The target is an archaeal nucleotidyltransferase, or possibly one domain of it. Its binding site is mostly helical, with aromatic and aliphatic side chains set among charged ones.

Target sequence: MGRTALTYRQRLQLELDKWRKFKKALLKDEKEVFESLVGHAYRYAHAASMYPERDSFDLFIMSSLLSHEERLRALERELKVGMRVDARLAP

The starting design is a minibinder of 67 residues that meets this site with two helices.

Starting sequence: MSLEEIRRELEDIEEGNKILLEMLEEYVERSGEMSPEDRFFFREIGRVMEWVRRLFRLLIEVERRLS

A model of the two together, with the target as the first chain:
């Protein structure tokens, strides 16, 4: 007797299939952005798998926002180091 | 990481938010069976994403003026 529970990756793929027509309507540069978002969504599978009852679209959105937050924090660390040693403002 | 690379990364993040907002709007509009609670939740997420997008655009502009 097989199990009917789907993994997060399987659920995400089913969700992305619903967006096939949307993706096809995107401009070339927008398609590249869309694929980047998908990559970020797979990155957080370990956290998303803890919510099997949550809608897959909700998990996709939250994963994308988390990726953006992580990337922003990385940039903030780069800017603080650069600005802290910024000699352009030296008297 | 160079300032040019930082600017490109910020622009990529902002473009990603633009696409996410378009997907969210489409999802809410096409989900005829969406509960009032879910509709409210997604609209609030959209508002937050718009605020973040506005902030990114301001930061990019500040960085350009400092370069």

All structures and effects on binding described here are computed, and none is measured. Mutations are always in the binder, and each mutant is compared with the parent, the best design so far.

## Positions 20 and 24

What do L20Y and L24Y in helix 1 do? The mutant ranks far worse. Binder L20 rests against target L37, F60 and S64, and binder L24 against target F57. The mutant cannot be placed reliably, which suggests that at least one tyrosine is too bulky or polar for this patch.

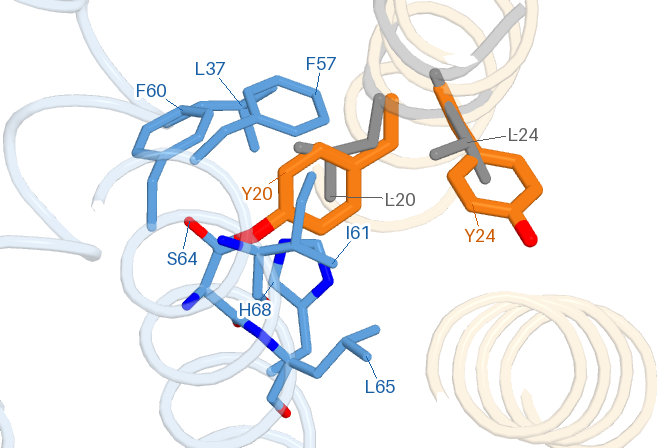
L20Y and L24Y near target L37, F57, F60 and S64, with old side chains gray, new ones orange and target residues blue. Each close-up shows one of several predicted models, with close polar atoms joined by dashes; the text counts only contacts that most of the models share.

## Position 13

How does I13Q in helix 1 fare? Predicted affinity falls. The isoleucine sits among target H68, R71 and L72, while the mutant has no dependable pose. A polar amide is probably a poor substitute for that nonpolar surface.

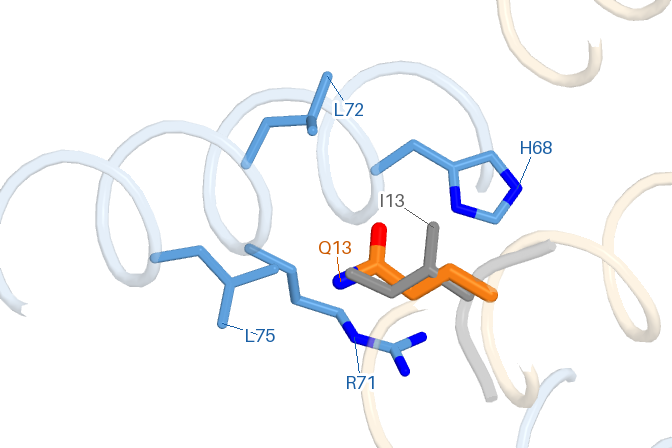
I13Q beside target H68, R71, L72 and L75.

## Positions 19 and 45

What follows from I19E in helix 1 and I45L in helix 2? Predicted binding is much weaker, and the pose becomes uncertain. Binder I19 touches target E30, V33 and L37, whereas binder I45 only grazes target L65. Repulsion between the new glutamate and target E30 is plausible, though neither mutation is tested alone.

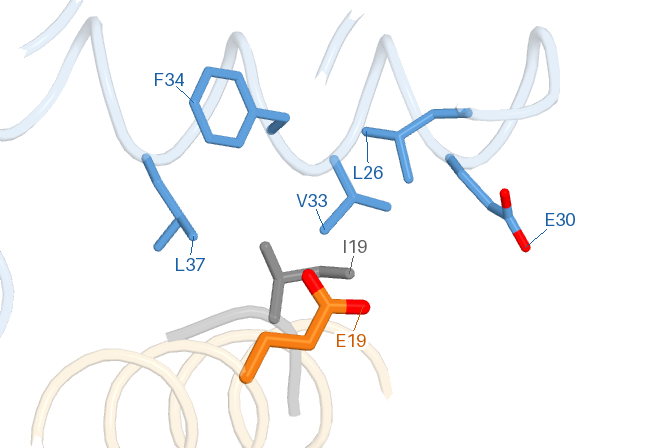
I19E with target L26, E30, V33, F34 and L37.

## Positions 10 and 13

What about L10P and I13Y, both in helix 1? The pair is expected to hurt badly. Binder L10 lies against target L75, and binder I13 against target H68, R71 and L72. No trustworthy pose emerges for the mutant. Proline lacks the backbone NH that a helix uses for hydrogen bonding and may distort it, but the tyrosine could also contribute.

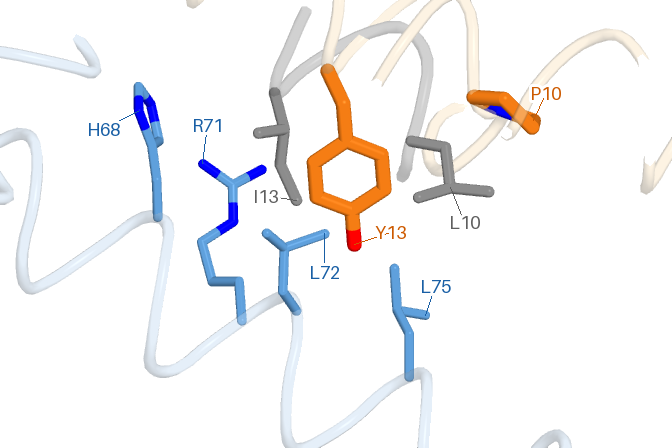
L10P and I13Y, overlaid on the parent's pose, near target H68, R71, L72 and L75.

## Position 12

Does D12N in helix 1 make a difference? Predicted affinity rises, and this mutant becomes the parent. A salt bridge to target R71 turns into a hydrogen bond. Elsewhere, binder I19 reaches target F22, and binder E22 no longer sits near the like charge of target E30. These shifts may outweigh the lost ion pair.

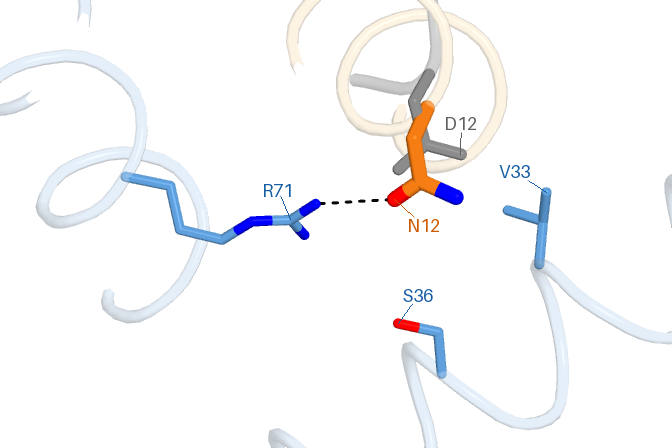
D12N with target V33, S36 and R71.

## Positions 6 and 41

How do I6R in helix 1 and F41Y in helix 2 perform? The mutant is predicted to bind much more weakly. The arginine keeps the isoleucine's contacts with target L75 and L79 and adds target E78. The tyrosine hydrogen-bonds to target D58, where the phenylalanine only brushed target R54 and M62. These added contacts do not explain the loss, although a charge beside two leucines may be costly.

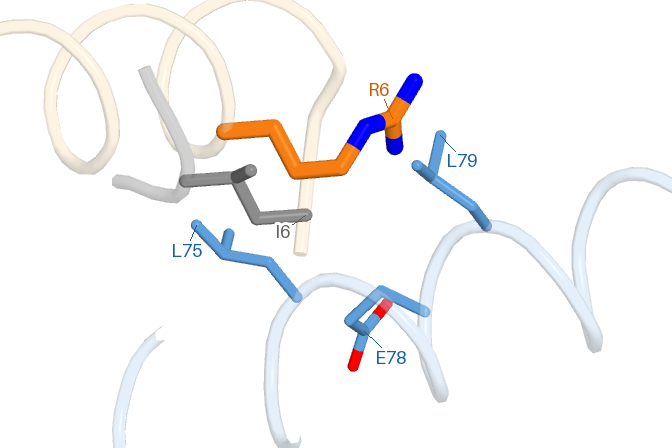
I6R near target L75, E78 and L79.

## Positions 16 and 49

What happens with G16I in helix 1 and M49Y in helix 2? Predicted affinity falls sharply, and the binder has no reliable placement. Binder G16 lies just within reach of target V33, L37 and H68, and binder M49 touches target L65. Both mutations add bulk, perhaps where the helices need to approach the target closely.

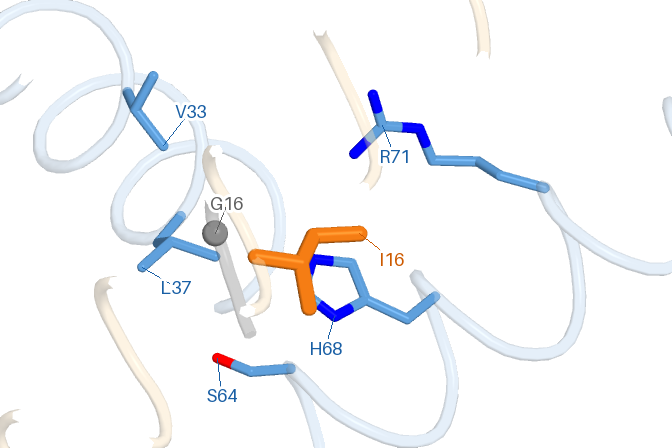
G16I, overlaid on the parent's pose, among target V33, L37, S64, H68 and R71.

## Positions 6 and 27

Where do I6V and Y27H in helix 1 leave the design? It ranks worse. The smaller valine still meets target L75 and L79. The histidine keeps target F57 but loses the tyrosine's contact with target W19 and hydrogen bond to target D55. Binder F41 gains a contact with target D58, apparently too little to compensate.

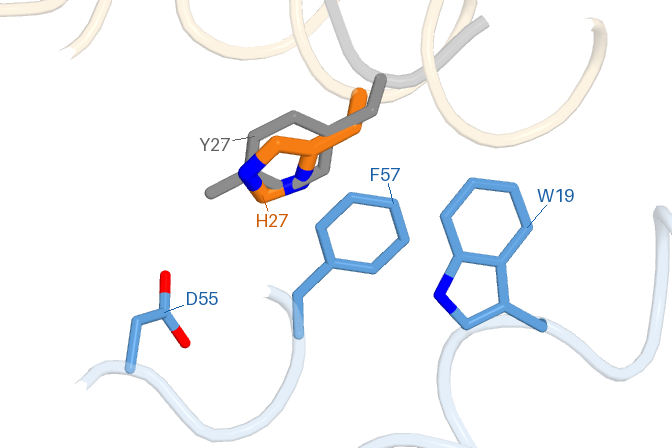
Y27H with target W19, D55 and F57.

## Positions 42 and 59

What is the effect of F42N and L59Y in helix 2? Predicted binding is about the same, so the parent stays. Binder F42 touches target F57 and D58, and binder L59 skims target E76, but neither replacement holds a lasting contact. New contacts, such as binder W51 with target E69, may offset the loss.

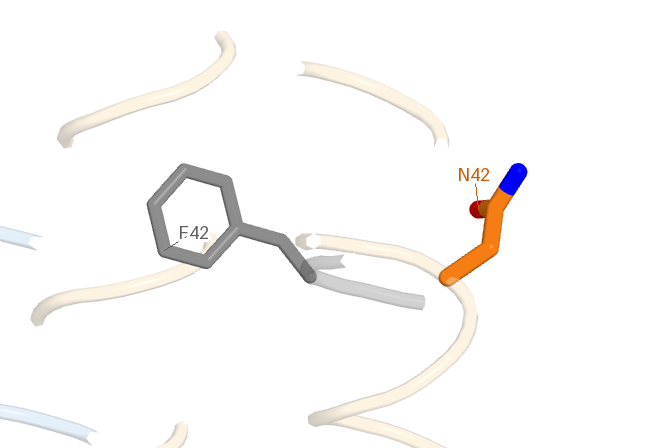
F42N, with the parent overlaid on the mutant's pose and no target residue near enough to draw.

## Positions 27 and 58

How does Y27H fare alongside L58M in helix 2? Predicted binding is much stronger, and both mutations carry forward. The histidine again keeps only target F57. The methionine, longer and more flexible than leucine, reaches target L79 and K80, where the leucine had no stable contact. Binder F41 also settles against target D58, I61 and M62, while binder N17 loses its hydrogen bond to target H68. Better packing along helix 2 is a likely explanation, though L58M is not tested alone.

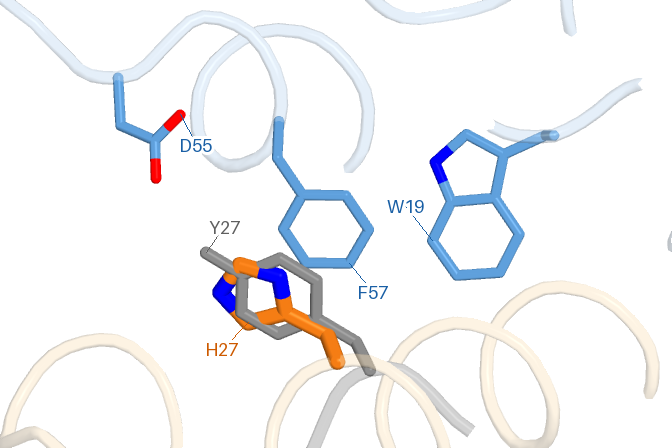
Y27H beside target W19, D55 and F57.

## Positions 6 and 55

What do I6E in helix 1 and L55V in helix 2 bring? Predicted affinity falls steeply. The glutamate still touches target L75 and L79 but puts a negative charge near target E78. Binder L55 spans target L72, E76 and L79, of which the shorter valine reaches only L72. Repulsion and lost packing could both matter.

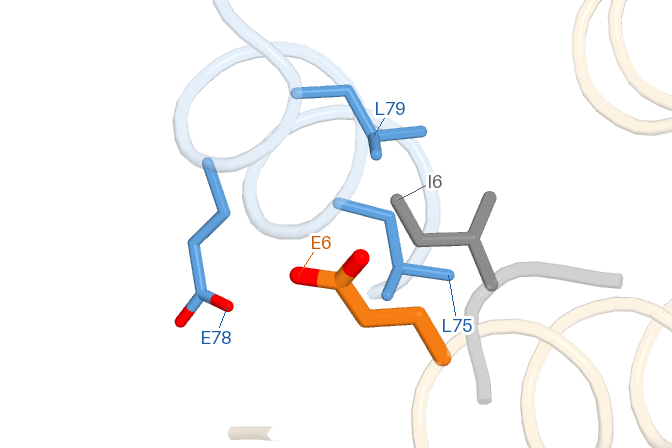
I6E near target L75, E78 and L79.

## Positions 27 and 44

What if the reversion H27Y comes with E44I in helix 2? The ranking hardly moves, and the parent is kept. The tyrosine regains target W19 and the hydrogen bond to target D55, while the isoleucine touches target L65 as the glutamate did. Unless the two effects cancel, the tyrosine's extra contacts seem to count for little here.

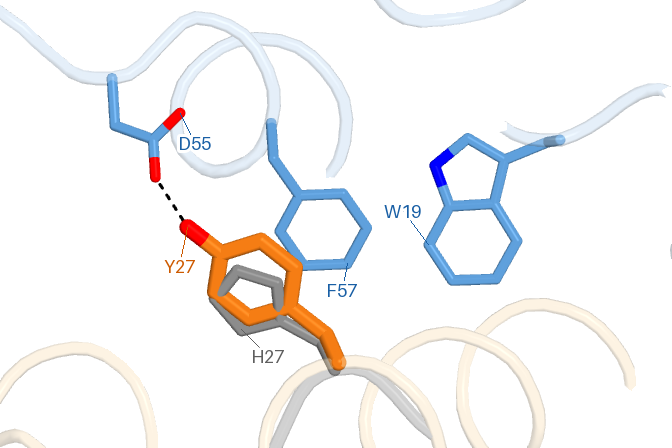
H27Y with target W19, D55 and F57.

## Position 30

Does R30Q in helix 1 matter? Predicted affinity is essentially unchanged, and the mutation is not kept. The arginine only grazes target K18 and the glutamine has no regular partner, as might be expected at the edge of an interface.

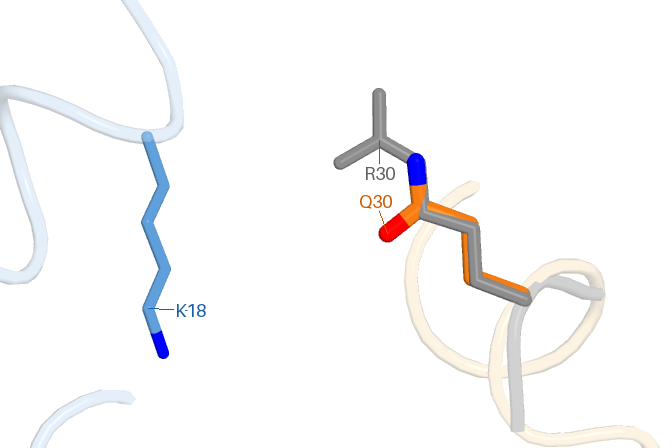
R30Q near target K18.

## Positions 15 and 26

What comes of E15T and E26L in helix 1? The mutant is predicted to bind more tightly and becomes the parent. The threonine keeps contact with target E30 and V33 while removing a negative charge beside the former. The leucine touches target F22 as well as W19, the glutamate's partner. Less repulsion and more nonpolar packing may both contribute. Meanwhile, binder N12 trades its hydrogen bond to target R71 for contact with target V33.

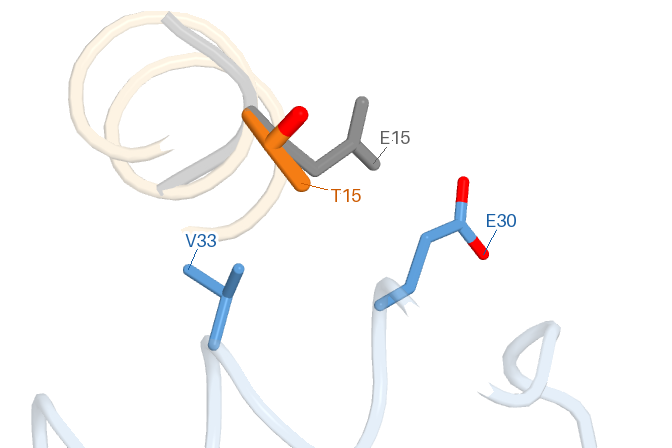
E15T beside target E30 and V33.

## Tyrosine at position 19

How does I19Y in helix 1 compare? It ranks far worse. The isoleucine fits among target F22, E30, V33 and F34. The tyrosine meets target L26, V33 and F34 and hydrogen-bonds to the backbone of target E30. However, binder M23 loses target F22 and binder T15 loses target E30, so the rigid ring may disturb its neighbors.

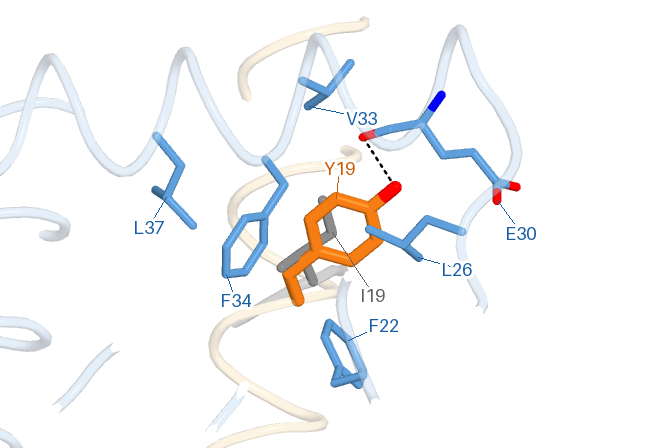
I19Y among target F22, L26, E30, V33, F34 and L37.

## Lysine at position 19

And how does I19K compare? Predicted binding holds about level, and the parent stays. The lysine gives up target V33 and F34 but touches target F22 and L26 and forms a salt bridge with target E30. Its flexible chain and complementary charge may make up for the lost packing.

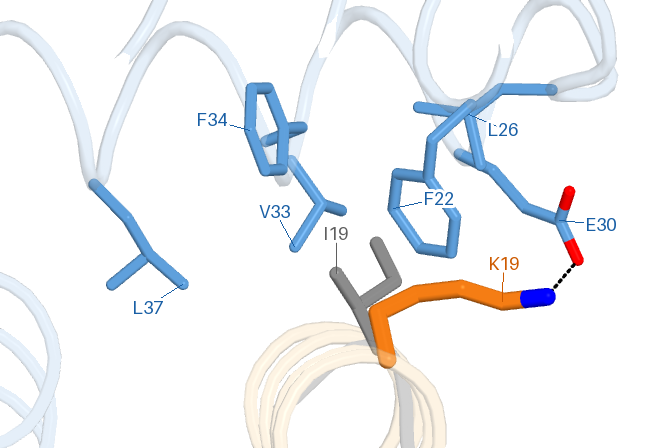
I19K among target F22, L26, E30, V33, F34 and L37.

## Positions 13 and 41

What results from I13Y in helix 1 with F41A in helix 2? The combination is expected to hurt. The tyrosine keeps target H68, R71 and L72 and adds target L75. Binder F41 covers target D58, I61 and M62, whereas the alanine scarcely reaches I61. Losing that ring is a plausible cause, but the tyrosine cannot be ruled out.

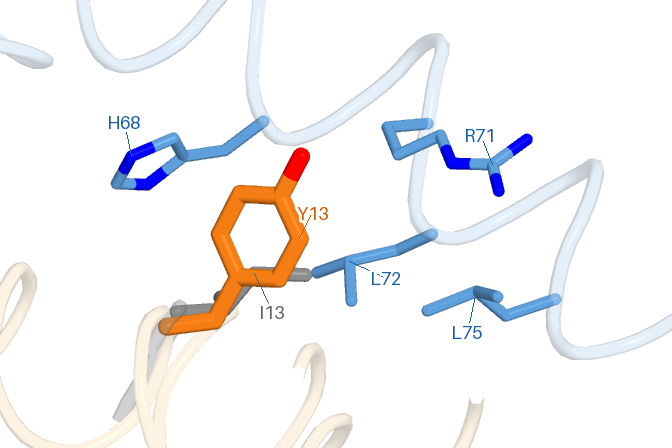
I13Y beside target H68, R71, L72 and L75.

## What this target wants

The best design carries D12N, E15T, E26L, Y27H and L58M. It ranks far better than the start, and its interface is predicted with confidence.

Final sequence: MSLEEIRRELENIETGNKILLEMLELHVERSGEMSPEDRFFFREIGRVMEWVRRLFRMLIEVERRLS

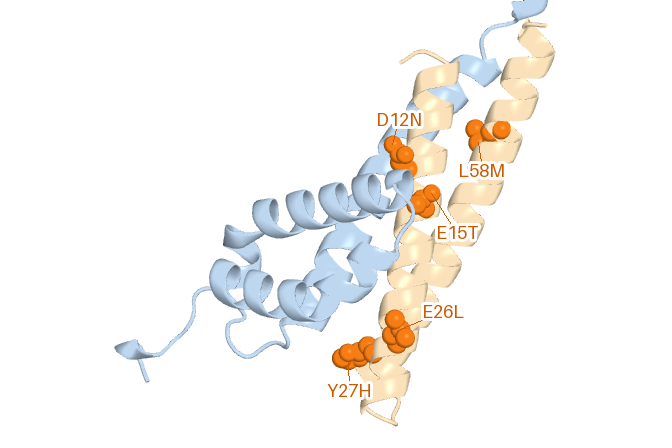
The final complex, with the target pale blue, the binder pale orange and side chains that differ from the start as orange spheres.

The predictions favor a long, mostly nonpolar face across both helices. On helix 1, binder I6, L10 and I13 meet the target helix from H68 to L79, while binder I19, M23, L24 and L26 cover the target's aromatic W19, F22, F34, F57 and F60. Binder L20 lies against target L37, S64 and L65. Binder position 19 suits isoleucine and tolerates lysine. On helix 2, the best model has aromatic F41 and W51 and aliphatic L55 and M58, which together span the target from D58 to K80.

Around this face, the predictions favor neutral asparagine over aspartate at binder position 12, and the pairing of T15 and L26 over two glutamates. Binder positions 27 and 30 appear more forgiving. The predictions disfavor glutamine at binder position 13 and tyrosine at 19. Less certainly, because these mutations come in pairs, they also argue against charge at 6, proline at 10, an acid at 19, added bulk at 16, 20, 24 or 49, and smaller side chains at 41 or 55.